# Mutating an antibody Fv against ferrous iron transport protein A

The target is ferrous iron transport protein A from Flavobacteriales: MTTLLDLEIEKKAIILEVLPSPLSAKMAEMGIIEGEELSLTFKAPFGDPIAIEMNGSLLSLRKNEASLVKIQLI

The starting Fv is: VH: QVQLQESGPGLVKPSETLSLTCTVSGGSISDDTHTWIRQPPGKGLEWIGYINYSGSTNYNPSLKSRVTISVDTSKSQFSLKLSSVTAADTAVYYCATKQSGHVTIVGFKIVWGHGTTVTVSS VL: DIQMTQSPSSVSASVGDRVTITCRASQGIYKNLAWYQQKPGKAPKLLIYAASILQSGVPSRFSGSGSGTDFTLTISSLQPEDFATYYCQQSYSDSHTFGQGTKVEIK

Structure prediction before any mutation:
């Protein structure tokens, strides 16, 4: 299963599913939902968290949060 | 305010294990990433590794076989163990804690310790 | 392993000068680069991450640019508190390598 944690820098992906967690409402609030496009932009110093660009916004996810986002590369 | 202080023996014999503790005061450590770096005398910085909020570790590949980083949330401490030390491990050691949000606009806060000198000598 | 090479090794400058420090990666790291300031006897302080994003609380006279292998830290008008050693660091690979440092000192 490919997740956002597997996405390479500057690659784009479409969200297939966001796995259920206590963060489900926060994910939806920030626009991380099925069908949306994102790209991985950078890793913070020491590699965690990671940053994605989504709908013109730069969002930070911890590695364990990124693993909840199932993606399809494009 | 969150504050960090390194502690441990300043002198370690070759082939023994260097053991340091970072004590965090003024806040909880359970939701943070805890990092160690070092700086040999007159030289630059070297990243050692971290232990994150989920207990996962990540170590500098050059040190990985000798490094263990752990956390004790009940004591608000995290620690570094570096085995089989040599003179090359003589350095100032710094701890740091990185606090980041959950699925949010990019931003994070880093709090550093004061540094503690460890000399490896017979 | 990704090596980070800074130049120059030291800069002799006066208050008010524009100071430029460069950092070169041995392979492409996109924008996964940070800049730190360190004063003698103190822990390093993060100035810039992601090549160009200024850390909160860092004065706007500091700026960063670059992508790929070549990166620059600029201090637009040097202040007395800016005399320090500056390090770049890559966050692309698991080694998180620092550059060797650039010392900025009083002329």
């Amino acid at each position: 299963m490919t997740t956002l944690l597997d996405l390479e820098i500057e690659k784009k992906a479409i969200i297939l599913e966001v796995l259920p967690s206590p963060l489900s409402a926060k994910m939806a609030e920030m626009g991380i939902i099925e069908g949306e496009e994102l790209s991985l932009t950078f890793k913070a110093p020491f590699g965690d968290p990671i940053a994605i660009e989504m709908n013109g916004s730069l969002l930070s996810l911890r590695k364990n949060e990124a693993s909840l986002v199932k993606i399809q590369l494009i | 305010q969150v504050q960090l202080q390194e502690s441990g023996p300043g002198l370690v014999k070759p082939s023994e294990t260097l053991s340091l503790t970072c004590t965090v005061s003024g806040g909880s450590i359970s939701d943070d990433t805890h990092t160690w770096i070092r700086q040999p005398p007159g030289k630059g910085l070297e990243w050692i590794g971290y232990i994150n909020y989920s207990g996962s570790t990540n170590y500098n590949p050059s040190l990985k076989s000798r490094v263990t980083i752990s956390v004790d949330t009940s004591k608000s401490q995290f620690s570094l163990k570096l085995s089989s030390v040599t003179a090359a491990d003589t350095a100032v050691y710094y701890c740091a804690t990185k606090q980041s949000g959950h699925v949010t606009i990019v931003g994070f806060k880093i709090v550093w310790g004061h540094g503690t000198t460890v000399t490896v000598s017979s | 392993d990704i090596q980070m090479t800074q130049s120059p090794s030291s800069v002799s400058a006066s208050v008010g000068d524009r100071v430029t420090i460069t950092c070169r990666a041995s392979q492409g790291i996109y924008k996964n680069l940070a800049w730190y300031q360190q004063k003698p006897g103190k822990a390093p302080k993060l100035l810039i991450y992601a090549a160009s994003i200024l850390q909160s609380g860092v004065p706007s006279r500091f700026s960063g640019s670059g992508s790929g292998t070549d990166f620059t830290l600029t201090i637009s008008s040097l202040q007395p508190e800016d005399f320090a050693t500056y390090y770049c660091q890559q966050s692309y690979s698991d080694s998180h390598t620092f550059g060797q440092g650039t010392k900025v000192e009083i002329k």

Numbering is sequential along each chain. Binder residues are marked VH or VL, and unmarked residues belong to the target. All structures and binding effects are computed, not measured.

The target's Pro45–Phe46 loop sits between VH and VL, with Phe42 against VL. CDR-H3 pairs with the backbone of the Leu58–Ser60 strand and reaches the helix bearing Met27 and Met30. Asp48, Arg62 and Glu65 offer charged partners. Each variant is compared with the parent, the best design so far.

## VL Tyr49 to Phe, Ala50 to Thr and His96 to Lys

How does this variant compare with the parent? It is predicted to bind far worse. In the parent, VL Tyr49 and VL Ala50 touch Phe42, while VL His96 touches Phe46 and hydrogen-bonds to its backbone. Lysine's charge may suit that ring poorly, but the variant cannot be placed reliably, so the cause is unknown.

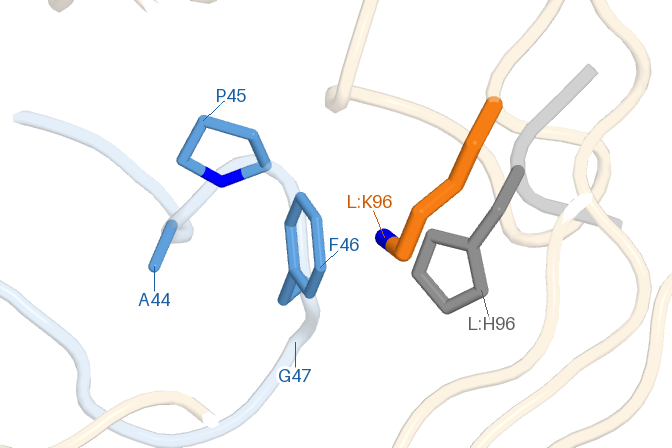
VL His96 to Lys near Pro45 and Phe46, with the old side chain gray, the new one orange and target residues blue. Dashes in these pictures mark polar contacts in a single prediction; the text follows the consensus of the predictions, so the two can differ.

## VH Gly101 to Asn and His102 to Arg, VL Ser91 to Trp

Could these mutations weaken the interaction? Yes, predicted binding falls sharply. The original residues hydrogen-bond to Arg62, Glu65 and the Lys43 backbone, respectively. Larger replacements may crowd these partners, though no dependable structure emerges to check this.

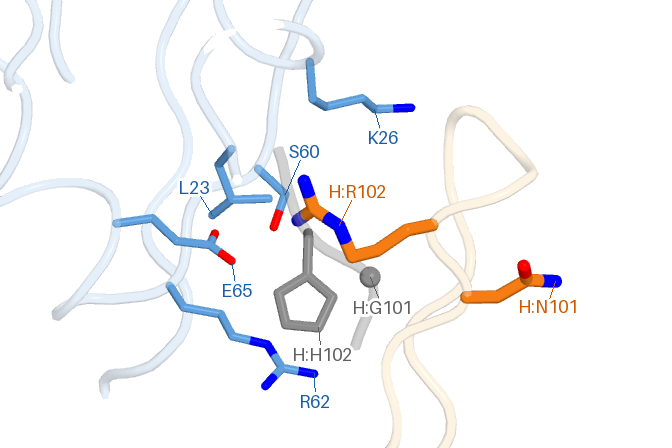
VH Gly101 to Asn and His102 to Arg, laid onto the parent's pose, near Arg62 and Glu65.

## VH Val103 to Ile

Would skipping this mutation mean missing a better binder? No, predicted binding is about the same. In CDR-H3, valine lies against Lys26, Met27, Met30 and Glu65. Isoleucine keeps these and adds Leu23 and Leu61, but loses a backbone hydrogen bond to Glu65, perhaps an even trade.

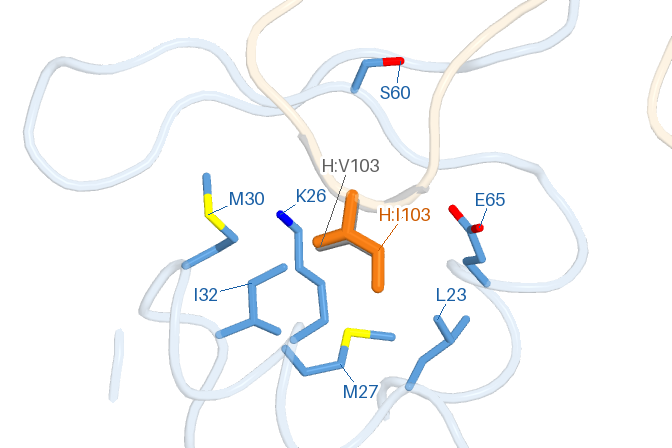
VH Val103 to Ile among Leu23, Met27 and Met30.

## VH Thr33 to Val

Does this mutation hurt or help? Neither, by the prediction. Threonine and valine have similar shapes, and neither makes steady target contact from this CDR-H1 position. The hydrogen bond from VL His96 to Phe46 disappears at no evident cost.

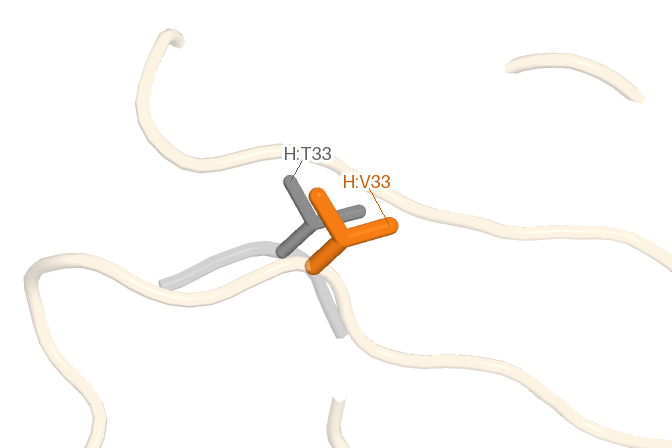
VH Thr33 to Val, with no target residue close enough to draw.

## VH Val103 to Leu

Is this bad news for binding? Yes, predicted binding suffers. Like isoleucine, leucine reaches Leu23 and Leu61, but it gives up Met30, and hydrogen bonds to Arg62 and Lys63 vanish elsewhere. Branching next to the backbone, as in valine and isoleucine, may fit this helix better.

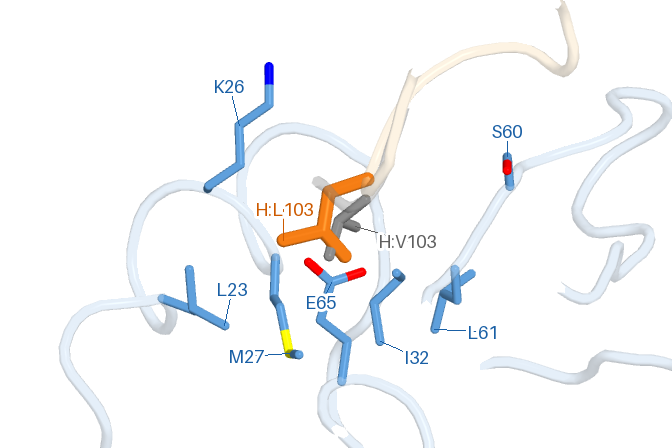
VH Val103 to Leu among Leu23, Met27 and Leu61.

## VH Ile105 to Pro

Is this harmful or helpful to the complex? It is predicted to help, and the variant becomes the parent. Isoleucine only grazes Met30, Leu58 and Leu59, whereas proline rests on Met30. VH His102 gains Leu23, although VH Val103 loses its hydrogen bond to Glu65. Proline restricts the backbone and may steady CDR-H3 along the target strand.

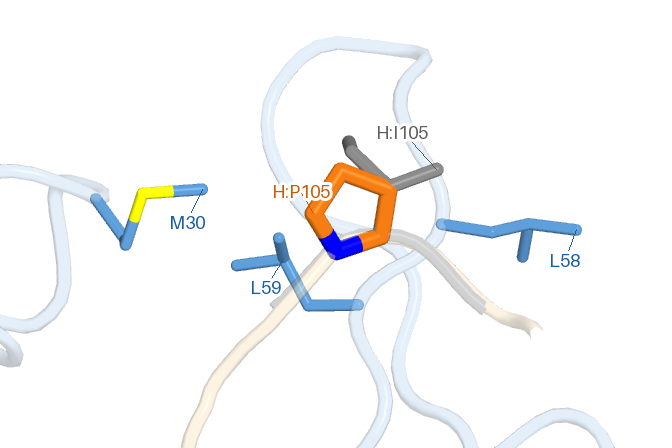
VH Ile105 to Pro beside Met30, Leu58 and Leu59.

## VH Thr33 to Val and Lys98 to Gln, VL His96 to Leu

How does binding compare after these mutations? It is predicted to improve, and all three pass into the parent. VH Val33 now touches Asp48. VH Gln98 hydrogen-bonds to the backbone of Phe46 and Asp48, where lysine uses Pro45 and Asp48, and also lies against Phe46. VL Leu96 keeps the Phe46 contact without histidine's hydrogen bond. Less charged, oilier surroundings may suit that ring, but no single mutation can take the credit.

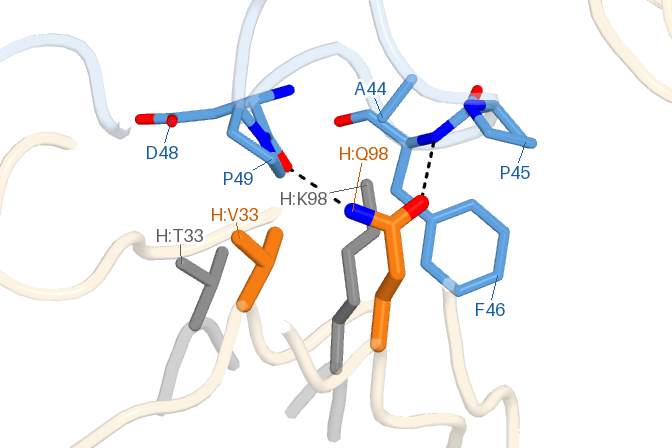
VH Lys98 to Gln and Thr33 to Val near Pro45, Phe46 and Asp48.

## VH Thr35 to Leu, Ala96 to Asn and Val103 to Gln

Might this combination loosen the complex? Yes, a large loss is predicted. VH Leu35 retains Phe46, but VH Asn96 hardly reaches the ring that alanine touches. VH Gln103 abandons Met27, Met30, Leu61 and the backbone pairing with Ser60. Polar amides probably match these hydrophobic surfaces poorly.

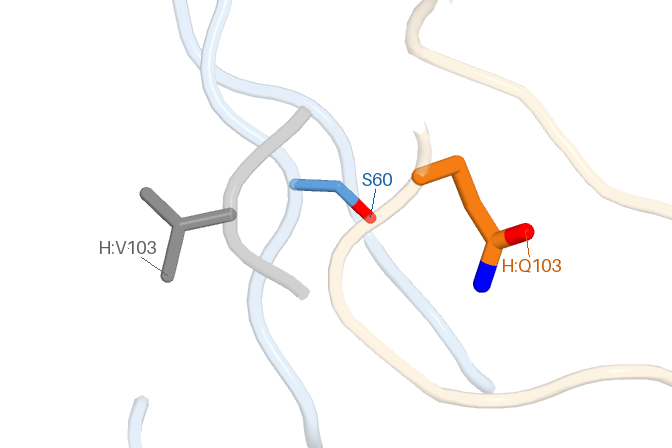
VH Val103 to Gln near Ser60, with the parent laid onto the new pose.

## VH Val33 to Thr, Val106 to Pro and Ile110 to Leu

Would dropping this variant sacrifice a better binder? No, modelled binding declines steeply. Proline lacks a backbone NH, and VH Pro106 loses valine's hydrogen bond with Leu58 as well as its Phe42 contact. That may be the main cost, though VH Leu110 also loses Pro45 and VH Thr33 only brushes Asp48.

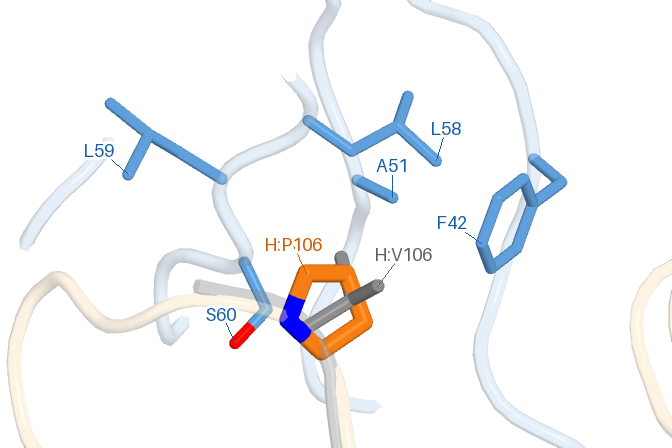
VH Val106 to Pro beside Phe42, Leu58 and Ser60.

## VH Gln98 to Leu

Does binding gain or lose here? It is expected to stay level. Leucine keeps the Phe46 contact but cannot make glutamine's hydrogen bonds to the loop, which suggests that those bonds are dispensable or that packing compensates.

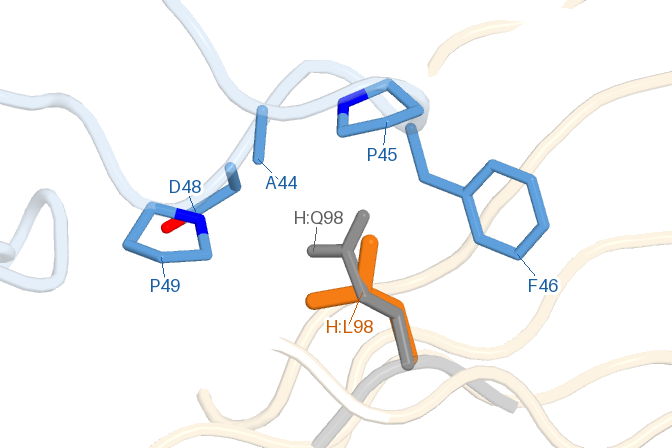
VH Gln98 to Leu near Phe46 and Asp48.

## VH Tyr53 to Arg and Val103 to Ser, VL Ala34 to Asp

Do these mutations spell trouble? Yes, predicted binding is much weaker. VH Ser103 loses valine's hydrophobic contacts, and VH Thr104 stops pairing with Ser60. VH Arg53 loses Asp48 while staying beside the like-charged Arg62, and VL Asp34 puts a charge against Pro45. Any of these could contribute.

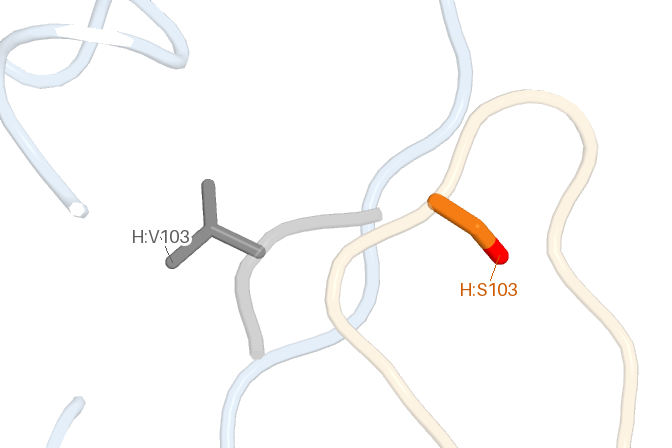
VH Val103 to Ser, with the parent laid onto the new pose and no target residue close enough to draw.

## VH Val103 to Arg

Is this helpful or harmful? It is computed to be harmful. Arginine leaves Met27, Met30 and Leu61 and merely skims Ser60, while VH His102 shifts toward Lys26 and Met30. As a lone mutation, it supports the inference that this patch prefers a compact hydrophobic side chain.

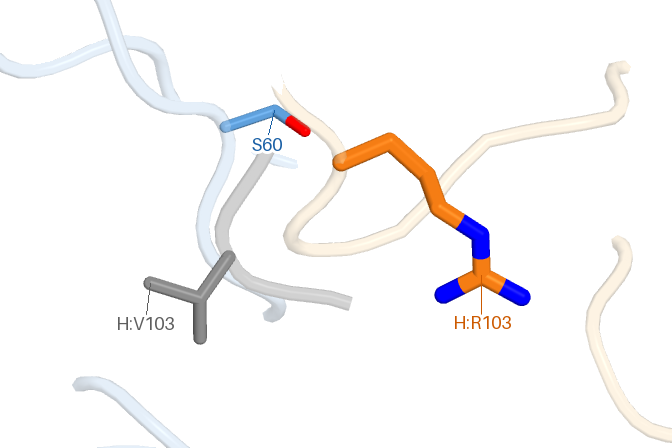
VH Val103 to Arg near Ser60, with the parent laid onto the new pose.

## VL Tyr30 to Asn, Tyr49 to Trp and Leu96 to Trp

Where does this variant stand against the parent? Its predicted binding is far poorer. VL Asn30 gains a hydrogen bond to Glu10 but loses tyrosine's contact with Ile9. Both tryptophans keep their predecessors' partners. Their bulk may strain the fit, but the contacts do not explain so large a drop.

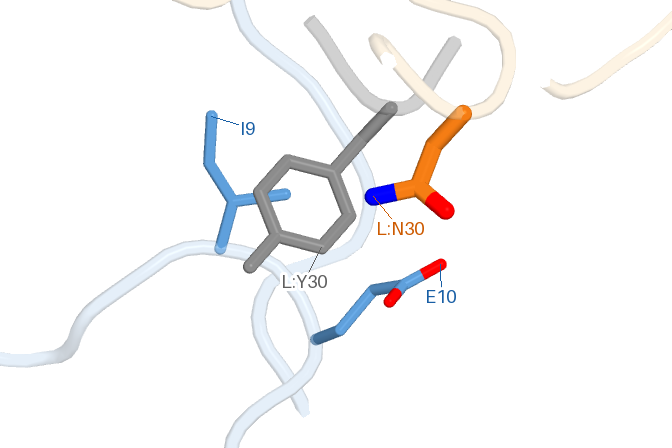
VL Tyr30 to Asn beside Ile9 and Glu10.

## VH Gln98 to Leu, Val103 to Ser and Thr104 to Pro

Could binding weaken with this set? Yes, it is predicted to weaken greatly. VH Ser103 has no lasting contact, VH Pro104 trades hydrogen bonds with Ser60 for contact with Leu59, and VH Val106 comes unpaired from Leu58. Since VH Leu98 is neutral alone, the other two mutations are the likelier causes.

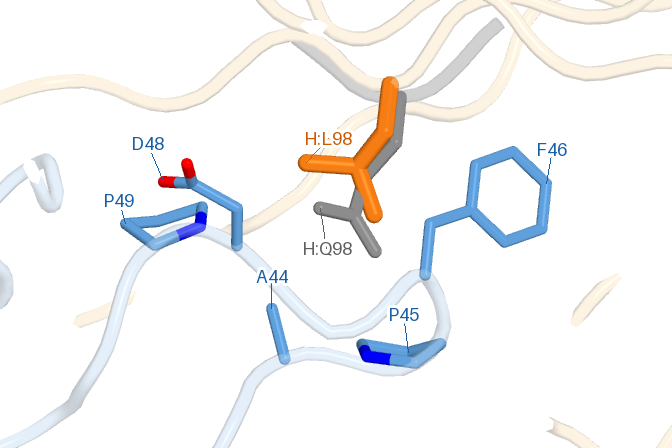
VH Gln98 to Leu near Pro45, Phe46 and Asp48.

## VH Gln98 to Asn

Would leaving this out forfeit an improvement? No, expected binding is similar. The shorter amide makes only glancing contact with the loop and loses glutamine's hydrogen bonds, again suggesting that they are not essential.

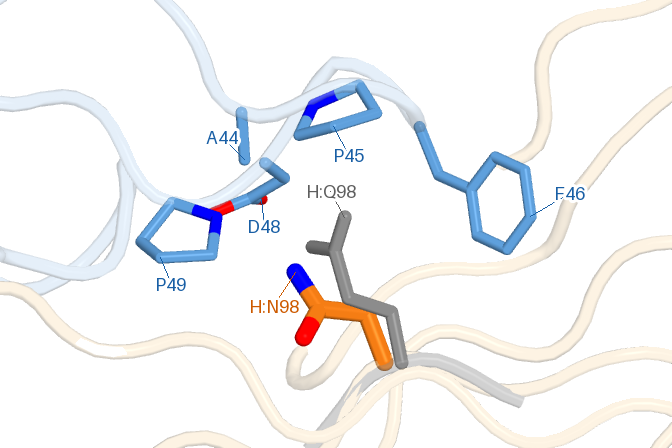
VH Gln98 to Asn near Phe46, Asp48 and Pro49.

## VH Tyr53 to Asn

Does this help or hurt binding? Neither, as modelled. In CDR-H2, tyrosine's packing against Asp48 and Arg62 gives way to a hydrogen bond with Asn64. This polar patch seems to accept either arrangement.

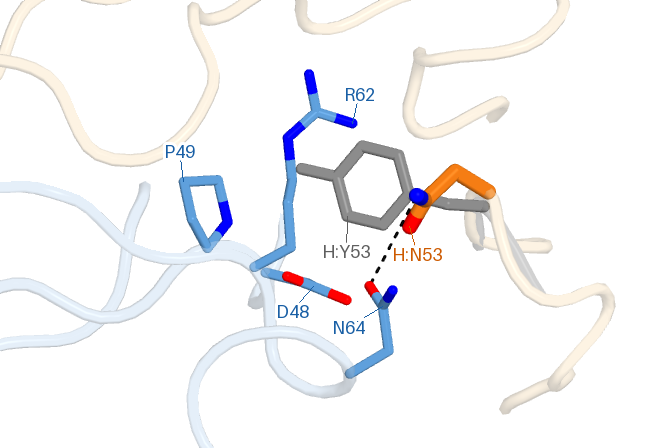
VH Tyr53 to Asn near Asp48, Arg62 and Asn64.

## VH Val33 to Thr, Gln98 to Ile and Pro105 to Ile

Is this combination a setback? No, predicted binding hardly changes. VH Thr33 eases off Asp48, VH Ile98 keeps Phe46 without hydrogen bonds, and VH Ile105 touches both Met30 and Leu59. Proline's earlier advantage may therefore depend on context, or VH Ile98 may offset its removal.

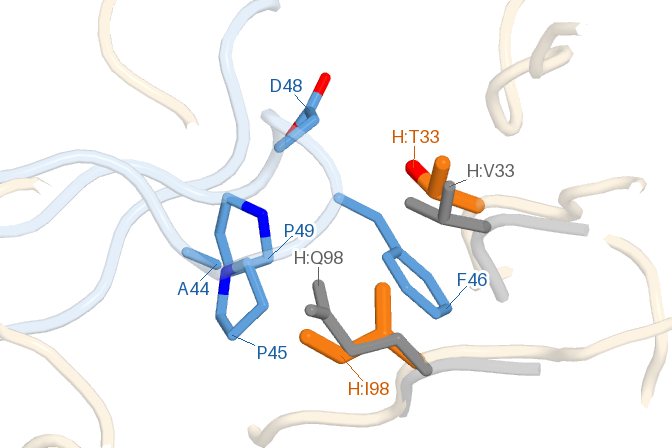
VH Gln98 to Ile and Val33 to Thr near Phe46 and Asp48.

## The final design and what the target wants

The best design carries VH Thr33 to Val, VH Lys98 to Gln, VH Ile105 to Pro and VL His96 to Leu. Its interface is modelled with confidence, and it is predicted to bind far better than the start: VH: QVQLQESGPGLVKPSETLSLTCTVSGGSISDDVHTWIRQPPGKGLEWIGYINYSGSTNYNPSLKSRVTISVDTSKSQFSLKLSSVTAADTAVYYCATQQSGHVTPVGFKIVWGHGTTVTVSS VL: DIQMTQSPSSVSASVGDRVTITCRASQGIYKNLAWYQQKPGKAPKLLIYAASILQSGVPSRFSGSGSGTDFTLTISSLQPEDFATYYCQQSYSDSLTFGQGTKVEIK

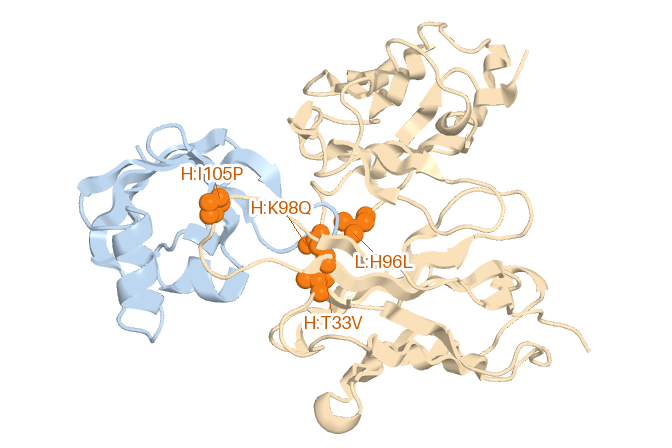
The final complex, with the target pale blue, the binder pale orange and side chains that differ from the start as orange spheres.

The predictions favor a CDR-H3 whose backbone pairs with Ser60 and Leu58 through VH positions 103, 104 and 106. VH 103 does best with valine or isoleucine against Met27, Met30 and Leu61. Leucine and arginine fare worse there, as does every combination containing serine or glutamine at that position. Proline suits VH 105, but variants placing it at VH 104 or 106 lose strand pairing and much of their predicted binding.

Around Phe46, the predictions favor uncharged side chains of moderate size: leucine at VL 96, and glutamine at VH 98, where leucine and asparagine serve about as well. VH 53 accepts tyrosine or asparagine. The best design also keeps VH Asp31 with Arg62, VH His102 with Glu65, VL Tyr30 on Ile9, and VL Tyr49 on Phe42 and Pro45. New charges or tryptophans beside the Pro45–Phe46 loop look best avoided, although that evidence comes only from combined mutations.